Substitutions in a minibinder against SH3 domain-binding glutamic acid-rich-like protein

The target is SH3 domain-binding glutamic acid-rich-like protein, a small protein of jawed vertebrates. The site is made mostly of loops, which offer hydrophobic side chains among serines, threonines and glycines, and it includes two arginines on a helix.

Target sequence: MVIKVFIASSSGSTAIKKQQQDIMGFLTVNKIDFEECDIVTSEDNRKWMREHVPEDFRPTTGVPLPPQIFNEEHYCGNYEAFFDAREEHAVYAFLGLTAPPGSKEAEALTRREQQ

Starting binder, 94 residues: SSRRERRRRRRYERELQKLKNFLSSVKESIKEKIENNEDLTEEKLENYLSFLREFFEDVRKQIKDEEIFEEFKKMIEEIEEMIDDALERIRRRR

Here is the predicted structure of the unmutated complex.
């Protein structure tokens, strides 16, 4: 299983740069392996992202923007979806991964299942 | 209802602004790399042009408002001109 984070390399302070750093920082701290896929420098990454973001999840402009998160070919979501999952301690489920025992995510899952 | 239409319009306008901000950030990144004389290769510059061409095609297909489309076109042409100038300099030195 390979988590792919589609990004745009850029300089300076932008909302997208911060969002990308938040995602990749979380993955790194939690030792979740991922592939960084830059859409500005790689035509293959651009084509792949464009083809795999589901129509229902495209913005109203019709032009999806990074960051976009996938588990293999399965679309996980954009930054807003990642942020919401993190707030609910459900990032591992969002990524299609099993939460580590003793994590906040494993504890949150246990509470939801007891309901 | 007109309340739903207003929410859809505002969301669309926010998404357009995100698209403009993204393109602006790409422009600044490329400009900085060119001005700082970072190790830009012909291949990297050509990849930037390929990105911009594809991005422009997406904008052309999705943005029907002529005035908004012209804003994107102008931004993209400015970046392409910067890249073309840099490519010309590299090719002359070879």
């Amino acid at each position: 299983m390979v988590i792919k984070v589609f990004i745009a390399s850029s300089s300076g302070s932008t909302a997208i740069k911060k969002q990308q750093q938040d995602i990749m920082g979380f993955l790194t701290v939690n030792k979740i392996d991922f592939e960084e896929c830059d859409i500005v420098t790689s035509e293959d990454n651009r084509k792949w992202m464009r083809e795999h973001v589901p129509e229902d999840f495209r913005p109203t402009t019709g032009v999806p923007l990074p960051p976009q998160i996938f588990n293999e070919e399965h679309y996980c979501g954009n930054y807003e979806a990642f942020f919401d999952a993190r707030e609910e301690h459900a990032v591992y489920a969002f990524l299609g991964l099993t939460a580590p025992p003793g994590s906040k995510e494993a504890e949150a899952l246990t509470r939801r299942e007891q309901q | 209802s007109s309340r739903r239409e207003r929410r859809r319009r505002r969301r669309y306008e926010r998404e357009l602004q995100k698209l403009k901000n993204f393109l602006s950030s790409v422009k600044e990144s490329i400009k900085e790399k060119i001005e700082n004389n970072e190790d830009l290769t012909e291949e990297k510059l050509e990849n930037y042009l390929s990105f911009l061409r594809e991005f422009f095609e997406d904008v052309r297909k999705q943005i029907k408002d002529e005035e908004i489309f012209e804003e994107f076109k102008k931004m993209i042409e400015e970046i392409e001109e910067m890249i073309d100038d840099a490519l010309e300099r590299i090719r002359r030195r070879r």

All structures and outcomes here are computed, so each verdict reflects a predicted interface and no measured affinity.

The binder starts with two helices against the site. On helix 1, F22 sits against target A8, I16, L65 and P66, L19 meets target V63 and L65, and R11, Y12, E15 and L16 line the target loop from P59 to T61. Helix 2 faces target V40, R46, R50 and V63. Each mutant is made from, and compared with, the best design so far, called the parent. Substituted positions always belong to the binder.

The first mutant changes R to V at position 11, F to Y at position 51 and I to M at position 63. In the parent, R11 rests on target T60, F51 lies against target V40 and R46, and I63, in a loop, grazes target T61. Predicted affinity falls. Y51 adds target I39, but V11 hardly reaches T60 and M63 makes no lasting contact. A looser hold on the threonine loop or the cost of burying a hydroxyl could be responsible.

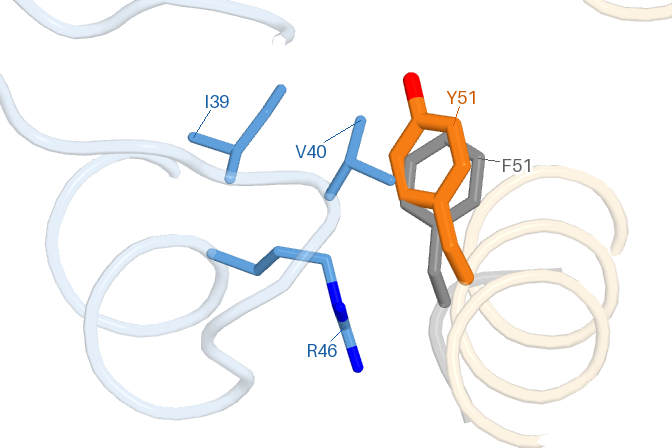
F to Y at position 51 near target I39, V40 and R46, with the old side chain gray, the new one orange and target residues blue. In every panel, a dashed line is a polar contact in that particular model; only those that persist from model to model count as bonds in the text.

Next come E to P at position 32, F to W at position 51 and Q to I at position 62. E32 has no stable partner, F51 covers target V40 and R46, and Q62, on helix 2, meets target G62 and V63. The combination is predicted to be harmless, without a gain, so the parent stays. W51 keeps both partners, I62 shifts to target T61, and binder V26 and Y48 gain target V40 and T41, respectively. There appears to be room for a larger ring at 51.

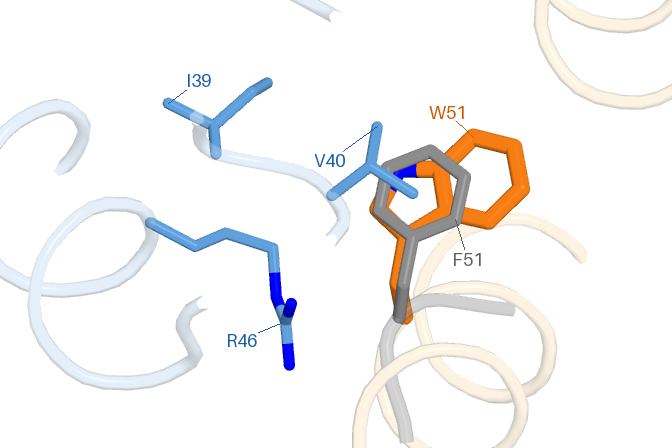
F to W at position 51, with target I39, V40 and R46.

Another mutant combines L to R at position 16, Y to R at position 48 and E to D at position 54. L16 touches target T61, Y48 touches target V40, and E54 forms salt bridges with target R46 and R50 while lying near the like-charged E43. The modelled interface deteriorates. Both new arginines make only glancing contact, D54 loses target R50, and binder F55 replaces L19 against target V63 and L65. Trading hydrophobic packing for charged groups is a plausible cause.

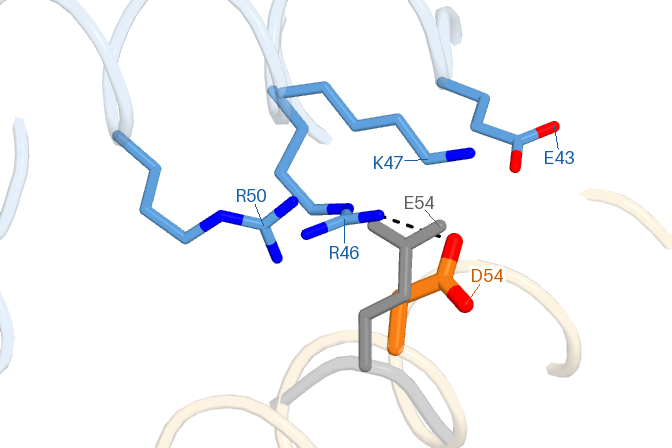
E to D at position 54, with target E43, R46, K47 and R50.

S to D at position 25 and F to V at position 51 alter the residues that touch target T14 and the V40 and R46 pair, respectively. Predicted affinity is lower. D25 gains a hydrogen bond to T14, but V51 loses V40, and binder Y12, L19 and Q62 each lose a contact. Valine is probably too short to span the surface that the ring covers.

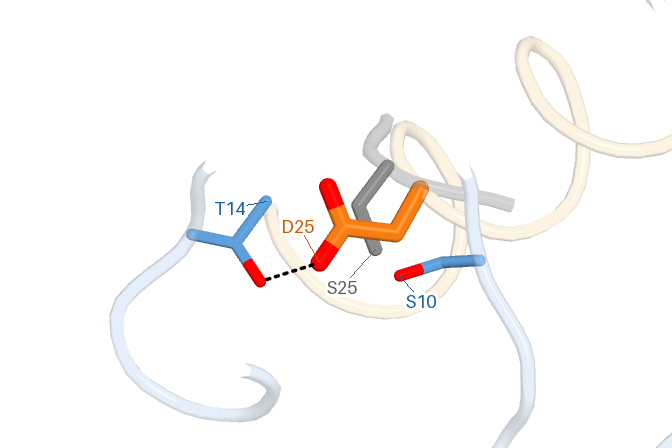
S to D at position 25, with target S10 and T14.

The next substitutions are S to G at position 25, S to D at position 50 and D to Q at position 58. S25 touches target T14, S50 hydrogen-bonds to target R46, and D58 pairs with target R50 and touches V63. Predicted affinity rises, and this mutant becomes the parent. G25 skims target S11, G12 and S13, D50 only brushes R46, and Q58 lies against R50 and V63. With a hydrogen bond and a salt bridge gone, the contacts do not readily explain the gain, though glycine may let the helix approach the loop.

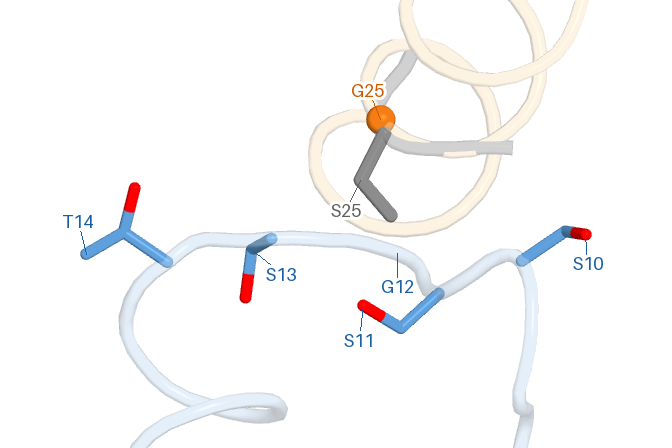
S to G at position 25, with the target stretch from S10 to T14.

On this parent come Y to N at position 12, L to A at position 16 and S to F at position 29. Y12 covers target T60 and T61, L16 also meets T61, and S29 touches target S10. Predicted affinity falls sharply. N12 hydrogen-bonds to T60 and F29 spreads over target S9, S10 and V40, but T61 is left with little packing. Lost coverage there, crowding near S10, or both may outweigh the new contacts.

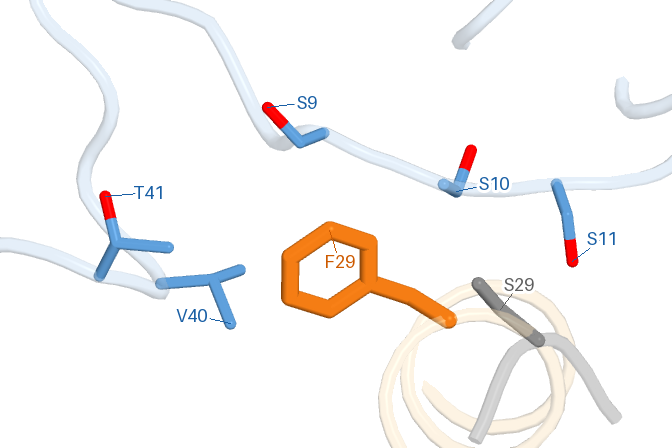
S to F at position 29, with target S9, S10, S11, V40 and T41.

Two acidic side chains are then shortened, E to D at position 15 and E to D at position 54. E15 rests on target P59, while E54 in this parent bridges only to target R46 and sits near E43. The modelled interface improves, and both substitutions are carried forward. D15 keeps P59 and hydrogen-bonds to the backbone and side chain of target T60. D54 bridges to target R46 and R50 and is clear of E43. The shorter acids seem better placed, although D54 did not achieve this arrangement in the earlier mutant, so context probably matters.

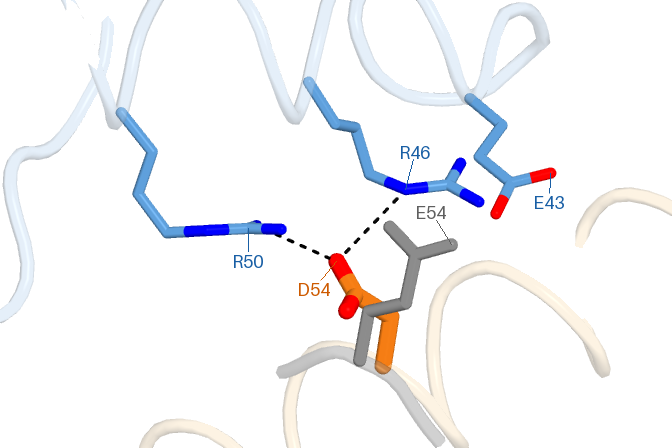
E to D at position 54, with target E43, R46 and R50.

The following mutant has R to K at position 11, Y to E at position 12 and D to R at position 85. R11 touches target T60, Y12 touches T60 and T61, and D85, on helix 3, is off the interface. Predicted affinity is about the same, and the parent is retained. K11 and E12 both reach T60, while R85 finds no partner. Losing the tyrosine's contact with T61 seems tolerable in this combination.

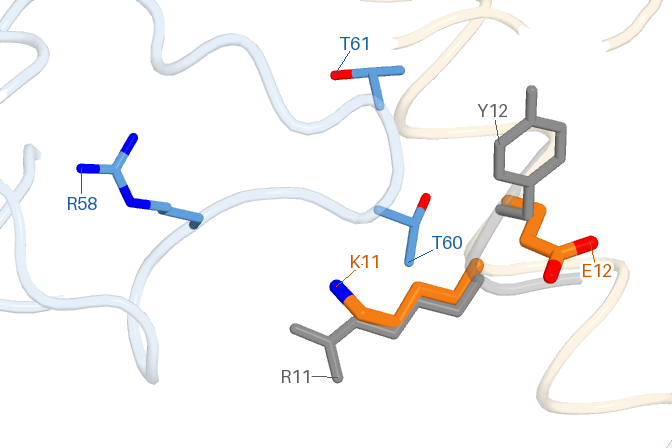
Y to E at position 12 and R to K at position 11, with target R58, T60 and T61.

Now consider F to H at position 22, G to N at position 25 and Q to W at position 58. F22 nestles among target A8, I16, L65 and P66, G25 skims target S11 to S13, and Q58 leans on target R50. These substitutions are expected to reduce affinity greatly. The binder can no longer be placed reliably, so its new contacts are unknown. A polar ring in a hydrophobic patch, or added bulk at the other two positions, could be the cause.

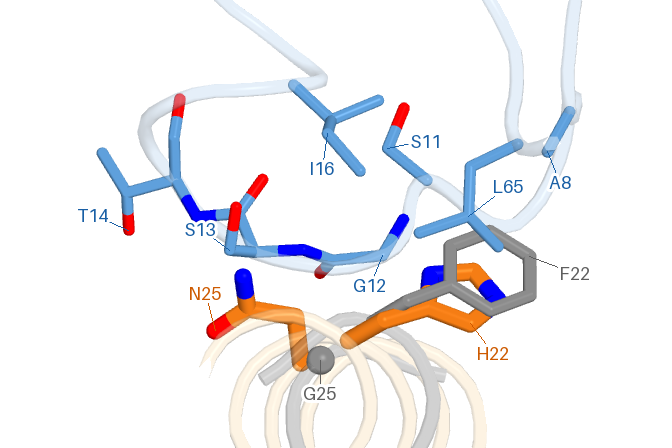
F to H at position 22 and G to N at position 25, overlaid on the parent's pose, with target A8, S11 to T14, I16 and L65.

Along helix 2, one mutant changes D to E at position 54, F to Y at position 55 and Q to R at position 62. D54 bridges target R46 and R50, F55 grazes target V63, and Q62 meets target G62 and V63. The set is predicted to be harmful. Y55 settles on V63 and R62 hydrogen-bonds to the G62 backbone, but E54 loses R50 and binder L19 loses packing. Repulsion may contribute, since E54 lies near target E43 and R62 near target R58.

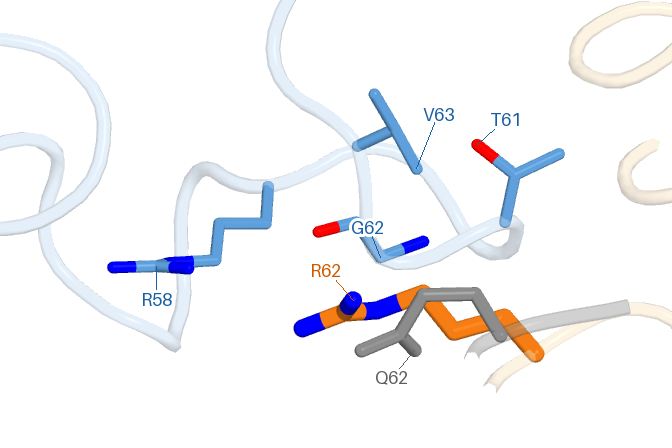
Q to R at position 62, with target R58, T61, G62 and V63.

F to R at position 22 is paired with N to T at position 47. F22 occupies the patch around target I16 and L65, and N47 lightly touches target V40 and T41. Predicted affinity is far lower, and the model finds no dependable binding arrangement. Both mutants lacking F22 behave this way, which suggests that the patch needs a nonpolar side chain, although neither changes F22 alone.

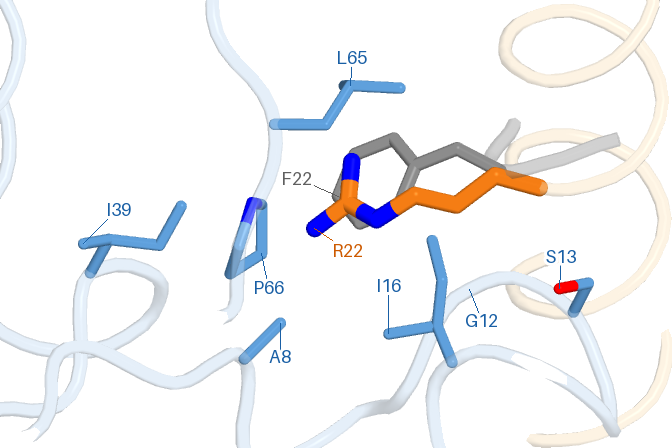
F to R at position 22, overlaid on the parent's pose, with target A8, I16, I39, L65 and P66.

The next mutant carries R to K at position 11, S to G at position 29 and Q to H at position 62. R11 contacts target T60, S29 target S10, and Q62 target G62 and V63. Predicted affinity is higher, making this the new parent. K11 and H62 keep their predecessors' partners, while G29 just brushes target S10 and G12. The contacts offer no clear explanation, but glycine may ease the fit against the loop, or histidine may pack more snugly.

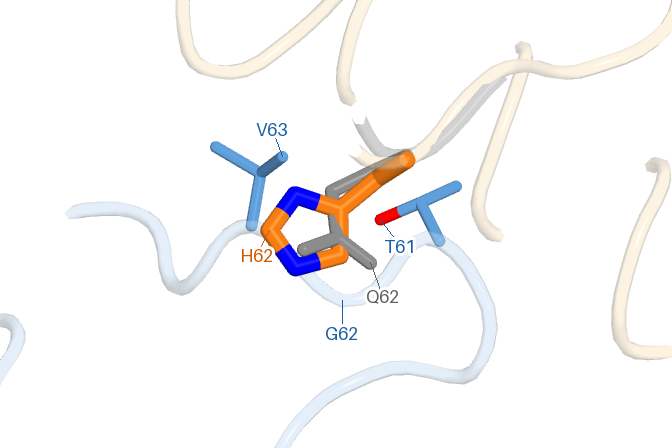
Q to H at position 62, with target T61, G62 and V63.

R to E at position 10, Y to E at position 12 and I to V at position 63 follow. R10 has no stable partner, Y12 covers target T60 and T61, and I63 grazes T61. The modelled interface deteriorates. Neither E12 nor the new valine holds T61, and binder L19 and H62 lose target V63, although binder K18 gains a salt bridge with target E80. Since E12 was tolerated earlier, the cost probably depends on the accompanying substitutions or the changed parent.

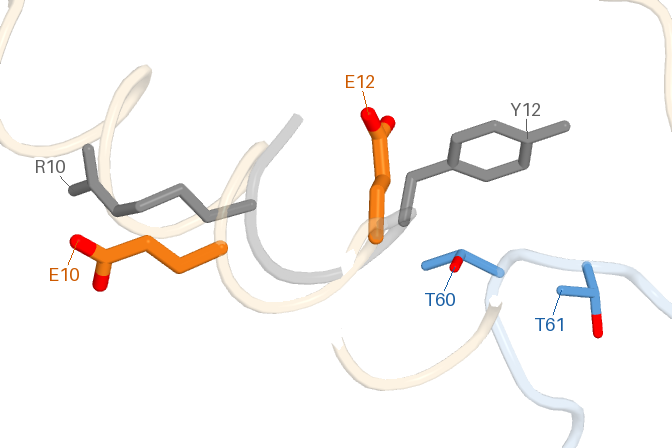
Y to E at position 12 and R to E at position 10, with target T60 and T61.

I to V at position 63 also appears with E to D at position 28 and I to T at position 83. Of the old residues, only I63 reaches the target, lightly, at T61. Predicted affinity falls. None of the new residues keeps a contact, while binder F55 gains target V63 and L65. The interface says little about why, but replacing two isoleucines may loosen the binder's own packing.

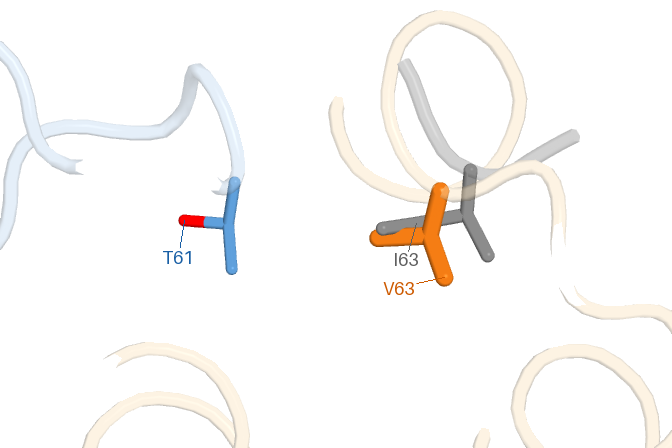
I to V at position 63, with target T61.

On helix 3, F to L at position 69 and D to R at position 85 replace residues with no persistent target contact. Predicted affinity is essentially unchanged, and the parent stays. The new residues also lie off the interface, which probably explains the lack of effect.

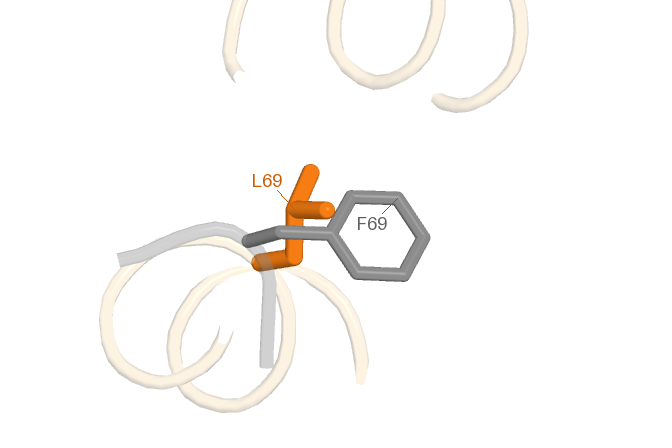
F to L at position 69, with no target residue near enough to draw.

Another mutant brings Y to Q at position 12, K to T at position 18 and F to Y at position 51. Y12 covers target T60 and T61, K18 grazes target L65, and F51 meets target V40 and R46. Together the substitutions are expected to reduce affinity. Q12 keeps only T60, T18 still grazes L65, Y51 adds target I39, and binder H62 loses target V63. Both mutants with Y51 also weaken contact with the threonine loop, so the hydroxyl cannot be singled out.

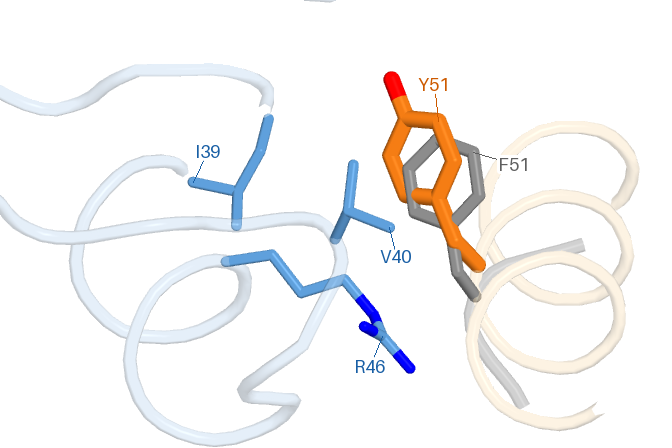
F to Y at position 51, with target I39, V40 and R46.

On helix 1, Y to D at position 12 joins D to E at position 15 and K to W at position 33. Y12 lies on target T60 and T61, D15 touches target P59 and hydrogen-bonds to T60, and K33 brushes target S10. The modelled interface deteriorates severely. D12 hydrogen-bonds to T60 but loses T61, E15 keeps only P59, W33 has no partner, and binder Y48 loses its hydrogen bond to S10. Giving up the ring and the D15 hydrogen bonds together likely weakens the grip on the threonine loop.

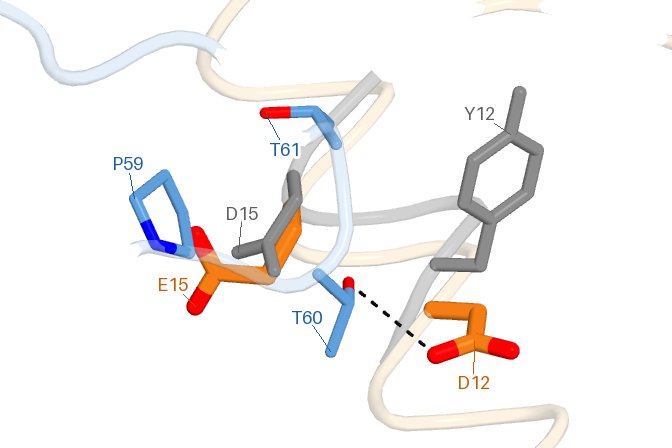
D to E at position 15 and Y to D at position 12, with target P59, T60 and T61.

The best design overall carries K11, D15, G25, G29, D50, D54, Q58 and H62. Its interface is modelled with confidence, and its predicted affinity is far higher than that of the starting binder.

Final binder: SSRRERRRRRKYERDLQKLKNFLSGVKEGIKEKIENNEDLTEEKLENYLDFLRDFFEQVRKHIKDEEIFEEFKKMIEEIEEMIDDALERIRRRR

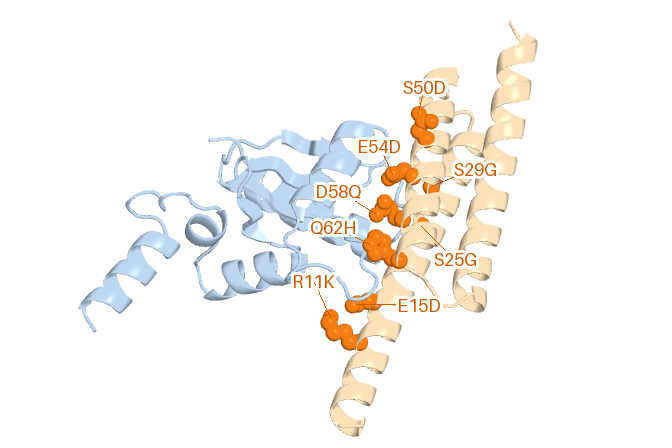
The final complex, with the target pale blue, the binder pale orange and side chains that differ from the start as orange spheres.

The predictions favor a binder with a nonpolar center: F22 against target A8, I16, L65 and P66, L19 against target V63 and L65, and aromatic residues at 48 and 51 over target V40. At target T60 and T61, they favor packing from Y12 and L16 and hydrogen bonds from a short acid at 15. Glycines at 25 and 29 suit the target's serine-rich loop, where G25 makes a backbone hydrogen bond with target G12. An aspartate at 54 pairs with target R46 and R50, while Q58 and H62 cover target V63.

Because the substitutions come in groups, these preferences remain inferences. The predictions argue against polar or charged residues at 22, valine or tyrosine at 51, bulky side chains at 29, arginine at 62 near target R58, and combinations that strip packing from the target's threonine loop.